# Side-chain swaps in a nanobody against a putative acyl carrier protein

The target was a putative acyl carrier protein from Mycobacteriales, possibly a single domain of it. Its binding site was mostly helical, with a hydrophobic patch beside an acidic stretch that ran into a loop.

Target sequence: METLSPQFDARIRSVLDKLGKMPVAASDIDSASDLYDSGLTSHSSVNVMIGLEDEFDIEFPDSMLQKSTFASIDAISAAVSQLAG

Starting nanobody: EVQLLESGGGLVQPGGSLRLSCAASGFTSTSSRMSWVRQAPGKGPEWVSGISLRTGSTYYADSVKGRFTISRDNSKNTLYLQMNSLRAEDTAVYYCARAYFFDGELYFPYRGQGTLVTVSS

The two are predicted to dock like this:
């Protein structure tokens, strides 16, 4: 997994704050921590995914529409990097 | 915010044709996936067709494949569903939606109010 720029991390965290509906701020979540343990759900994952597509001008393929893709900030960063590159 | 407005529904005889339209606004990018989802009276929603706005790839449920054609007008953010060889079982409210199968379950958090298609003699 490639390291993303600080700008991607901040933009991902902003989308999580807007749409993730988690009880904790994204700034308080370590980038490797499991987001589903932090309150992310399948419903909010779909909303986060849509927000990420709009933020990064990308389209998630069907193969990525699963919990593992959104399981952490690091996992989201890897998916976005692959799709935006 | 994304806003979707469906139109073109109506009463049509079996074997007939109808073209549905969906005016979409609030998109600043063409990367989003768009779909038609239908719901017959007393039934759950059924995904019908989808298009990737980025690639132009089109997708169809087996129940409509060969009869329905999804398309878009590149200049107007307008989505179309051309429905041919209509059958009574196609009777439903048709929604234009951003719809996704996530872990195999259908989610469509952004959708219009729908347009009714009635296929009857």
């Amino acid at each position: 997994m490639e390291t993303l720029s600080p700008q991607f991390d901040a933009r991902i965290r902003s989308v999580l704050d807007k749409l993730g509906k988690m009880p904790v701020a994204a700034s308080d979540i370590d980038s490797a921590s499991d987001l589903y343990d932090s309150g992310l759900t399948s419903h909010s994952s779909v909303n986060v995914m849509i927000g990420l597509e709009d933020e990064f001008d990308i389209e998630f393929p069907d193969s990525m529409l699963q919990k593992s893709t959104f399981a952490s900030i690091d996992a989201i960063s890897a998916a976005v990097s692959q799709l935006a590159g | 915010e994304v806003q979707l407005l469906e139109s073109g529904g109506g009463l049509v005889q079996p074997g007939g044709s109808l073209r549905l339209s969906c005016a979409a606004s609030g998109f600043t990018s063409t990367s989003s996936r768009m779909s038609w989802v239908r719901q017959a009276p007393g039934k759950g929603p059924e995904w019908v067709s989808g298009i990737s706005l980025r690639t132009g790839s089109t997708y169809y449920a087996d129940s409509v494949k060969g009869r329905f054609t999804i398309s878009r007008d590149n200049s107007k953010n307008t989505l179309y569903l051309q429905m041919n060889s209509l059958r009574a079982e196609d009777t439903a409210v048709y929604y234009c939606a951003r719809a996704y199968f996530f872990d195999g379950e259908l989610y469509f958090p952004y959708r219009g109010q729908g347009t009714l298609v009635t296929v009857s003699s």

The nanobody began with its CDR1 and CDR2 loops facing the acidic stretch, and CDR3 lying across target Val46, Met49, Ile50 and Leu65. Numbering is sequential along each chain, rather than following an antibody scheme. Every structure and effect on binding here was computed, not measured. Each trial modified the best design so far, the incumbent, and was compared with it.

## Trial 1: S31N and F108I

Given S31N and F108I, the model expected improved binding. In CDR1, Ser31 had only grazed the acidic stretch, whereas the longer Asn31 rested against target Asp57 and hydrogen-bonded to it. Binder position 108 made no steady contact either way, and binder Arg33 lost its bond to the target's Phe60 backbone. The amide's reach was a plausible benefit, though it was not tested alone. Both swaps were carried forward.

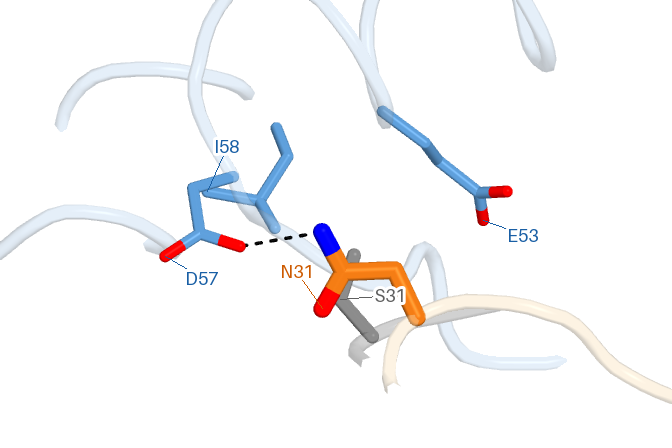
S31N beside target Glu53, Asp57 and Ile58, with the old side chain gray, the new one orange and target residues blue. Throughout, dashed lines are the polar contacts of just the one model drawn; the discussion ignores those that don't recur across predictions.

## Trial 2: S52D, R54K and F102Y

Following S52D, R54K and F102Y, the complex showed greatly impaired predicted binding. In CDR2, Ser52 had hydrogen-bonded to target Glu59, and Arg54 to the target's Asp57 backbone; neither replacement held a contact. Binder Asn31 also let go. In CDR3, Tyr102 kept most of phenylalanine's contacts and added hydrogen bonds to target Tyr36 and Ser45, but these did not rescue the combination.

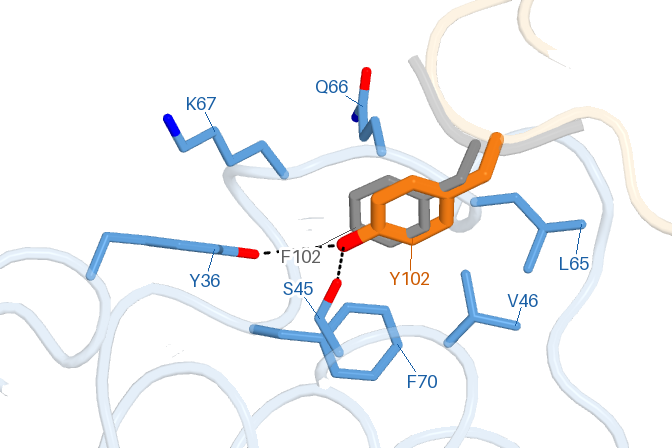
F102Y among target Tyr36, Ser45, Leu65 and Phe70.

## Trial 3: R33L, S57A and Y107I

For this binder, R33L, S57A and Y107I were predicted to be roughly binding-neutral. Leu33 gave up CDR1's salt bridge to target Asp62, while Ile107 in CDR3 covered target Ser42, His43 and Val46 as tyrosine had. Binder position 57 stayed out of contact. New hydrogen bonds from binder Thr28 and Ser32 may have offset the lost bridge. The incumbent stayed.

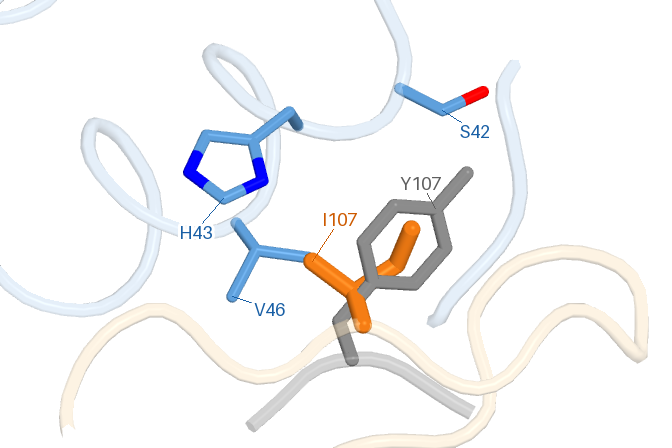
Y107I against target Ser42, His43 and Val46.

## Trial 4: R54H, F101L and P109G

In the R54H, F101L and P109G variant, the binder's modelled hold was weaker. Binder His54 still touched target Glu59 but lacked arginine's backbone hydrogen bond. In CDR3, Gly109 lost proline's contact with target Ile50, and position 101 still only brushed target Leu65. The losses, perhaps with glycine's added flexibility, apparently outweighed new polar contacts from binder Arg98 and Tyr100.

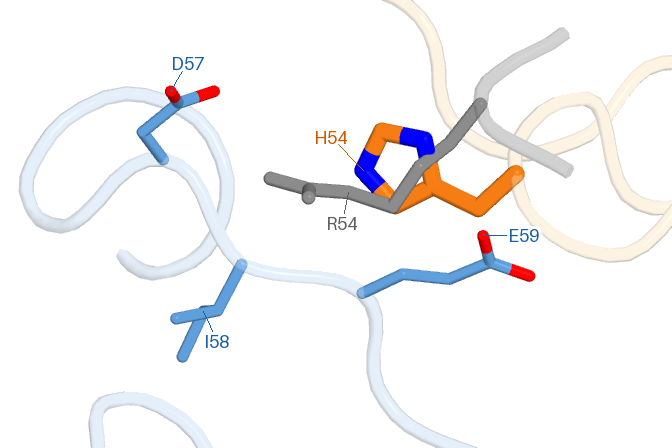
R54H near target Asp57, Ile58 and Glu59.

## Trial 5: S52H, F102L and P109D

Computed for S52H, F102L and P109D: much weaker binding. Binder Leu102 no longer reached target Ser42, Ser45 or Val46, and binder Asp109 left target Ile50. His52 in CDR2 lay against target Glu59 without serine's hydrogen bond. The whole pose shifted and CDR1's contacts rearranged, suggesting that the lost hydrophobic contacts had helped position the nanobody.

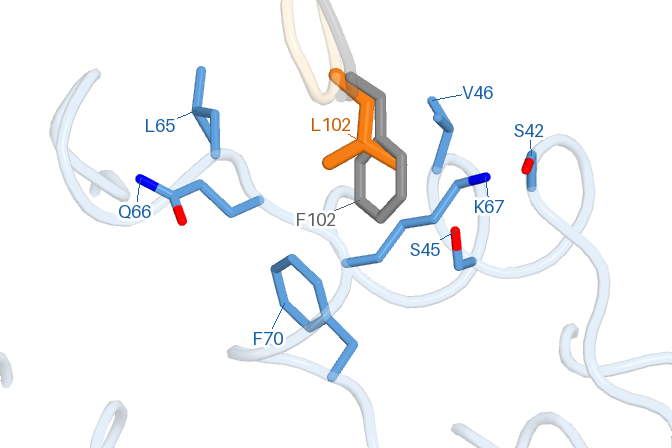
F102L among target Ser42, Val46, Leu65 and Phe70.

## Trial 6: S52D, F101V and Y107R

With S52D, F101V and Y107R, binding was expected to diminish. Binder Asp52 again lost the bond to target Glu59, plausibly through charge repulsion, and the hydrogen bonds to target Asp57 disappeared too. Binder Arg107 retained target Val46 but not Ser42 or His43, while binder position 101 remained marginal.

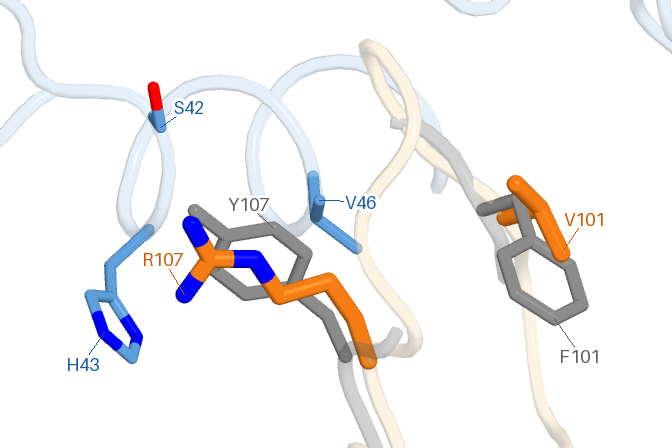
Y107R and F101V, with target Ser42, His43 and Val46.

## Trial 7: N31D, R54K and F101Y

After N31D, R54K and F101Y, the modelled complex showed impaired binding. Binder Asp31 lost contact with target Asp57, probably because a hydrogen-bond donor had become a negative charge facing another. Binder Lys54 kept the backbone bond to target Asp57 but left Glu59. Tyr101 in CDR3 only skimmed target Leu65, as phenylalanine had.

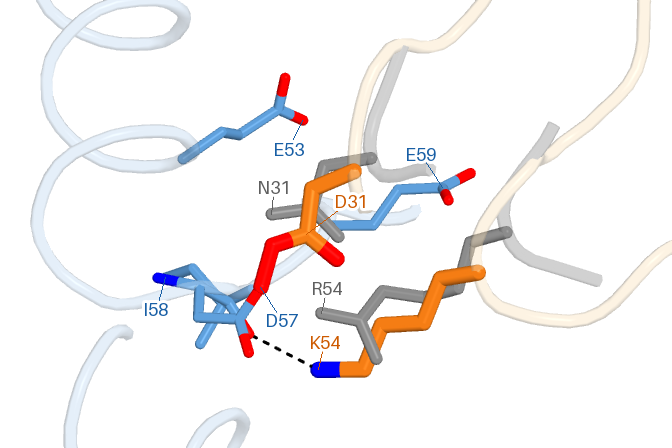
R54K and N31D near target Glu53, Asp57 and Glu59.

## Trial 8: F102M and D103H

Together, F102M and D103H were predicted to hinder binding severely. Binder Phe102 had nestled among target Val46, Leu65 and Phe70, while its neighbour Asp103 hydrogen-bonded to the target backbone at Leu65 and Lys67. The variant could not be placed reliably, so its contacts were unknown. This pair may have anchored CDR3.

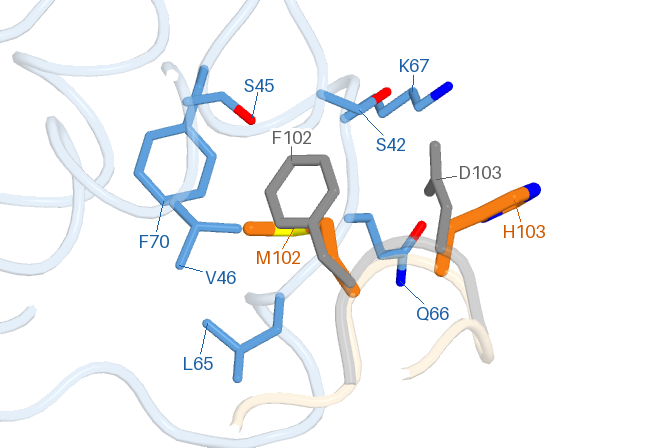
F102M and D103H, with target Val46, Leu65, Lys67 and Phe70.

## Trial 9: S52F, R54D and R98Y

In the S52F, R54D and R98Y variant, the predicted grip was weaker. Tyr98 in CDR3 lost the incumbent's salt bridge to target Glu53. Binder Phe52 traded a hydrogen bond for contact with target Asp62, and binder Asp54 put a negative charge near target Glu59. Removing arginines while adding an acid likely suited this acidic surface poorly.

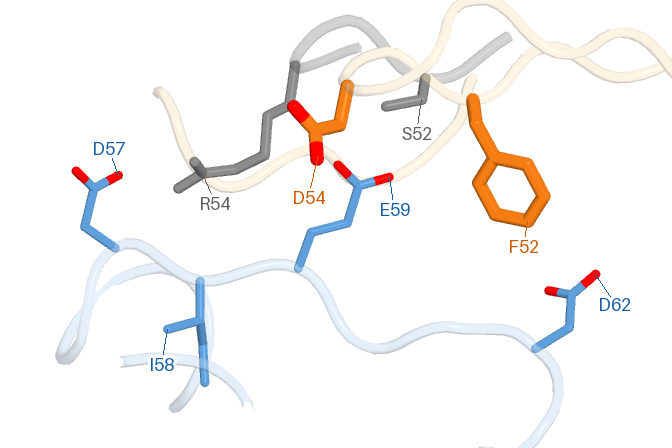
R54D and S52F beside target Asp57, Glu59 and Asp62.

## Trial 10: N31Q, F102L and P109Y

The computed result for N31Q, F102L and P109Y was far weaker binding. Binder Gln31 lost asparagine's bond to target Asp57. Binder Leu102 again covered less than the aromatic ring had, keeping only target Val46, Leu65 and Gln66, and binder Tyr100 slipped off target Leu65. Tyr109 in CDR3 added contact with target Asn47, apparently too little to compensate.

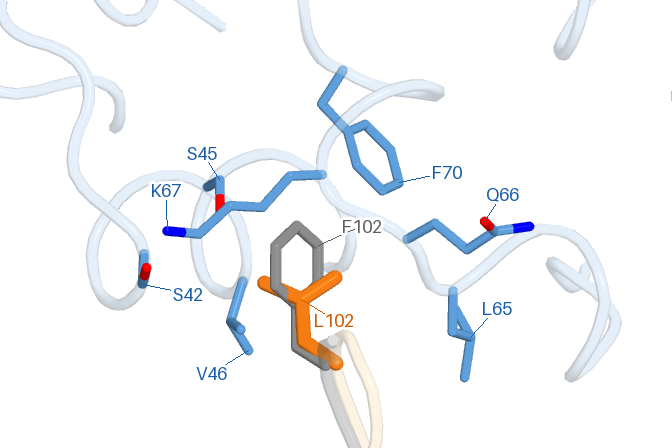
F102L with target Val46, Leu65, Gln66 and Phe70.

## Trial 11: R33K, Y100H and Y107I

Given R33K, Y100H and Y107I, the model anticipated better binding. Binder Lys33 preserved the salt bridge to target Asp62. In CDR3, His100 kept target Val46, Met49 and Leu65 but released Ile50, while Ile107 kept target His43 and Val46 but released Ser42. Binder Asn31 lost its hydrogen bond to target Asp57. The contacts did not explain the gain, but this variant became the incumbent.

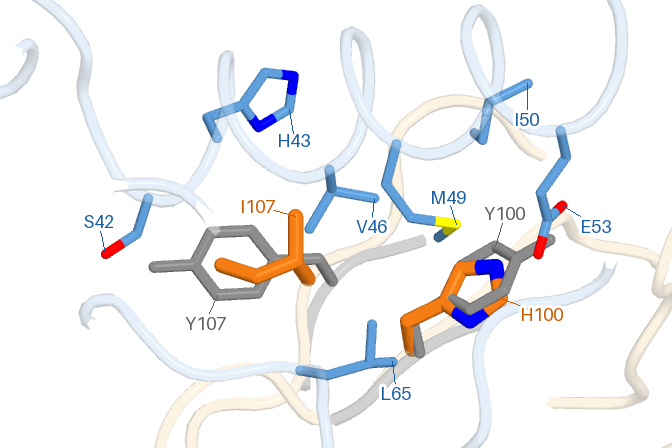
Y100H and Y107I against target His43, Val46, Met49 and Leu65.

## Trial 12: R98G, D103N and E105D

Following R98G, D103N and E105D, predicted binding was badly impaired. Binder Arg98 had lain against target Ile50 and paired with target Glu53, whereas binder Glu105 had hardly reached target Ser42. No dependable pose emerged for the variant. Losing the arginine, or the charge of binder Asp103 near target Lys67, could have been responsible.

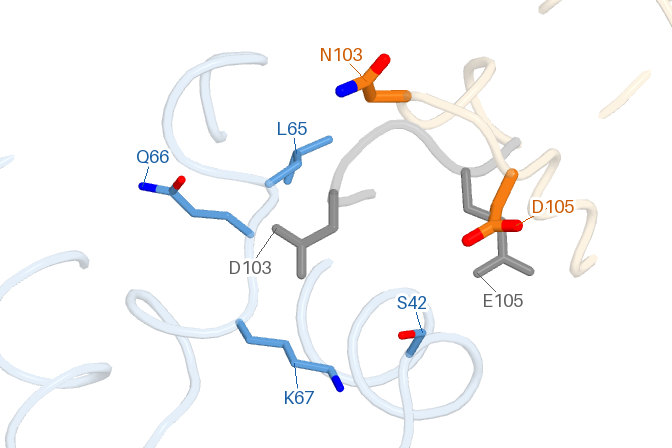
D103N and E105D laid onto the earlier design's pose, with target Ser42, Leu65, Gln66 and Lys67.

## Trial 13: S52K, R54V and D103R

For this binder, S52K, R54V and D103R greatly hindered modelled binding. Binder Arg103 lost aspartate's hydrogen bonds to the target backbone and brought a probably repulsive charge close to target Lys67. In CDR2, Lys52 and Val54 merely grazed target Glu59, giving up the hydrogen bond to it and the salt bridge to target Asp57.

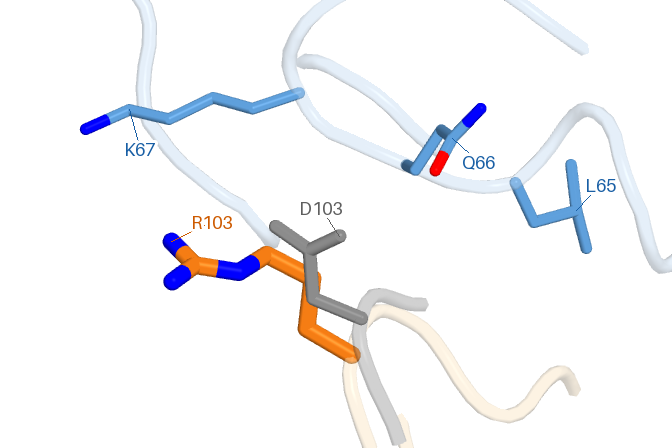
D103R beside target Leu65, Gln66 and Lys67.

## Trial 14: K33R, F101L and I107Q

In the K33R, F101L and I107Q variant, the computed hold was weaker. Binder Arg33 kept the bridge to target Asp62, and binder Leu101 stayed peripheral. Gln107 in CDR3 exchanged target His43 for Ser42 while retaining Val46. A polar amide may have suited that valine less well, though such small contact changes left the cause uncertain.

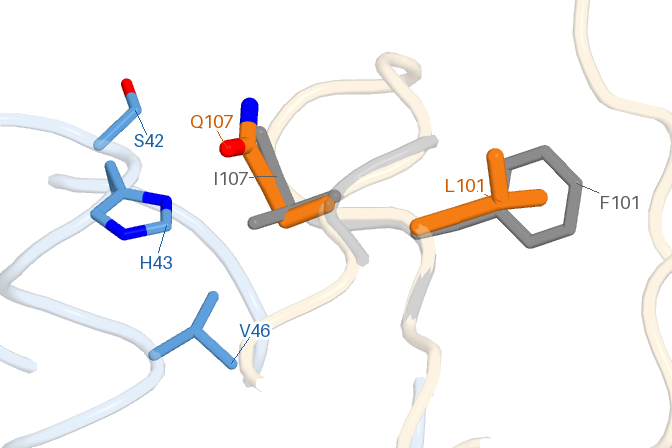
I107Q and F101L, with target Ser42, His43 and Val46.

## Trial 15: R98Q, I107V and P109E

Computed for R98Q, I107V and P109E: far weaker binding. The binder's neutral Gln98 could not form the salt bridge to target Glu53, and its Glu109 kept target Val46 but lost Ile50. Binder Val107 matched isoleucine's contacts, making the missing bridge and a charge against hydrophobic surface the likelier causes.

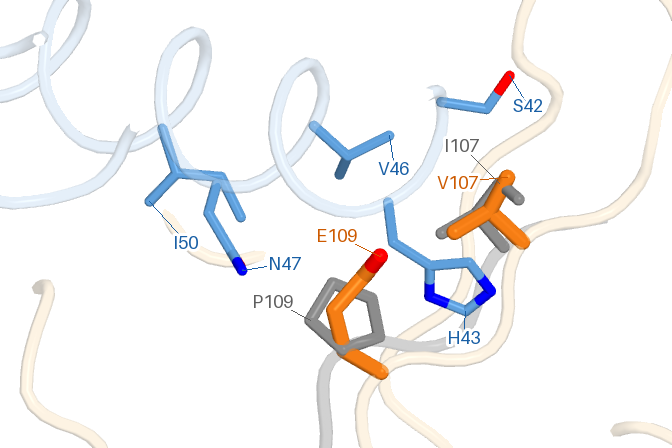
P109E and I107V near target His43, Val46 and Ile50.

## Trial 16: R54K, R98K and I107W

With R54K, R98K and I107W, the model expected sharply diminished binding. Both binder lysines preserved positive charge, yet the salt bridges to target Asp57 and Glu53 vanished. Binder Trp107 added target Ser42 to isoleucine's contacts. Arginine's longer reach and forked tip may have mattered beyond charge alone.

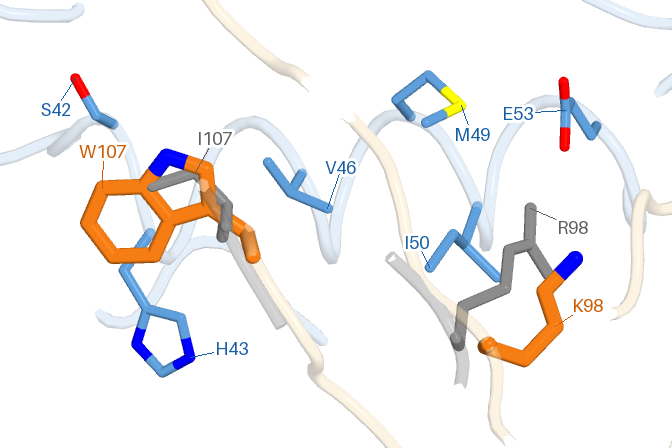
I107W and R98K with target His43, Val46, Ile50 and Glu53.

## Trial 17: N31R, K33H and S52H

After N31R, K33H and S52H, the complex showed essentially unchanged predicted binding. Binder Arg31 traded a bond to the target's Glu53 backbone for a salt bridge to target Asp57, while binder His33 lost the bridge to target Asp62, perhaps an even exchange. This time, binder His52 kept the hydrogen bond to target Glu59. The incumbent remained.

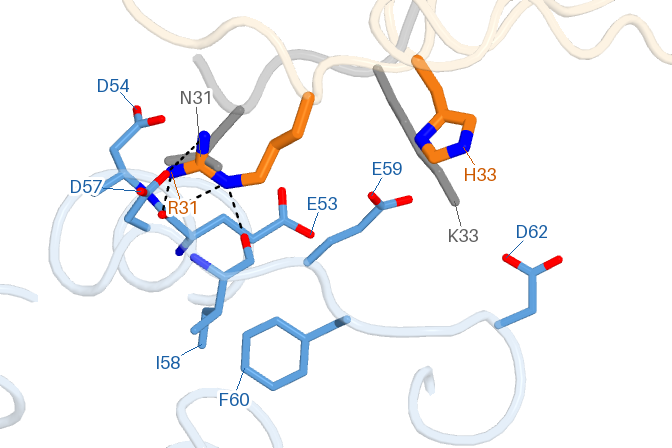
N31R and K33H near target Glu53, Asp57, Glu59 and Asp62.

## Trial 18: T30K, F101I and P109I

For this binder, T30K, F101I and P109I were predicted to help binding. Binder Ile109 lay against target His43 and Val46, where proline had met Val46 and Ile50. Binder Lys30 only brushed target Asp54 and Asp57, and binder Ile101 stayed marginal. Elsewhere in the binder, Lys33 gained a hydrogen bond to the target backbone, Asp103 lost one, and Ile107 reached target Ser42. Better hydrophobic fit and electrostatic attraction may both have contributed. All three swaps were kept.

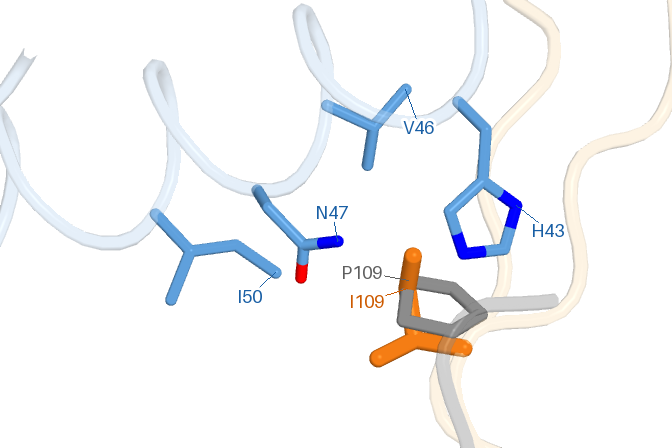
P109I beside target His43, Val46, Asn47 and Ile50.

## The swaps carried forward

The best design came from trial 18, with far better predicted binding than the start. It carried T30K, S31N, R33K, Y100H, F101I, Y107I, F108I and P109I.

Final nanobody: EVQLLESGGGLVQPGGSLRLSCAASGFTSKNSKMSWVRQAPGKGPEWVSGISLRTGSTYYADSVKGRFTISRDNSKNTLYLQMNSLRAEDTAVYYCARAHIFDGELIIIYRGQGTLVTVSS

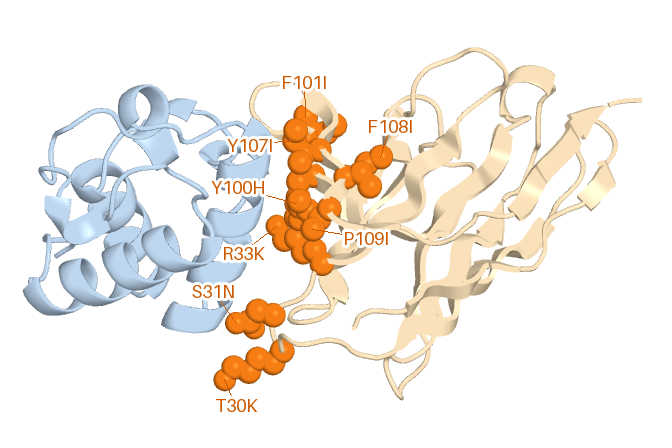
The final complex, with the target pale blue, the binder pale orange and side chains differing from the start as orange spheres.

## What this target wants from a binder

Swaps always came in groups, so preferences at single positions are inferences. The predictions favored a CDR3 built around Arg98 pairing with target Glu53, Phe102 sitting among target Val46, Leu65 and Phe70, and Asp103 lying along the target backbone near Lys67. Every variant that altered one of these fared worse, even with conservative replacements.

Around that core, they favored binder His100 and isoleucines at 107 and 109, all against target Val46. Along the acidic stretch, they favored hydrogen-bond donors or positive charges: binder Asn31 and Lys33, and a residue at 52 able to bond to target Glu59. Binder position 33 was comparatively tolerant. Binder Arg54 also seemed worth keeping, since every variant replacing it lost ground, although it was not among the final model's contacts.

The predictions argued against acids at binder positions 31, 52, 54 and 109, arginine or glutamine at 107, and a positive charge at 103 facing target Lys67.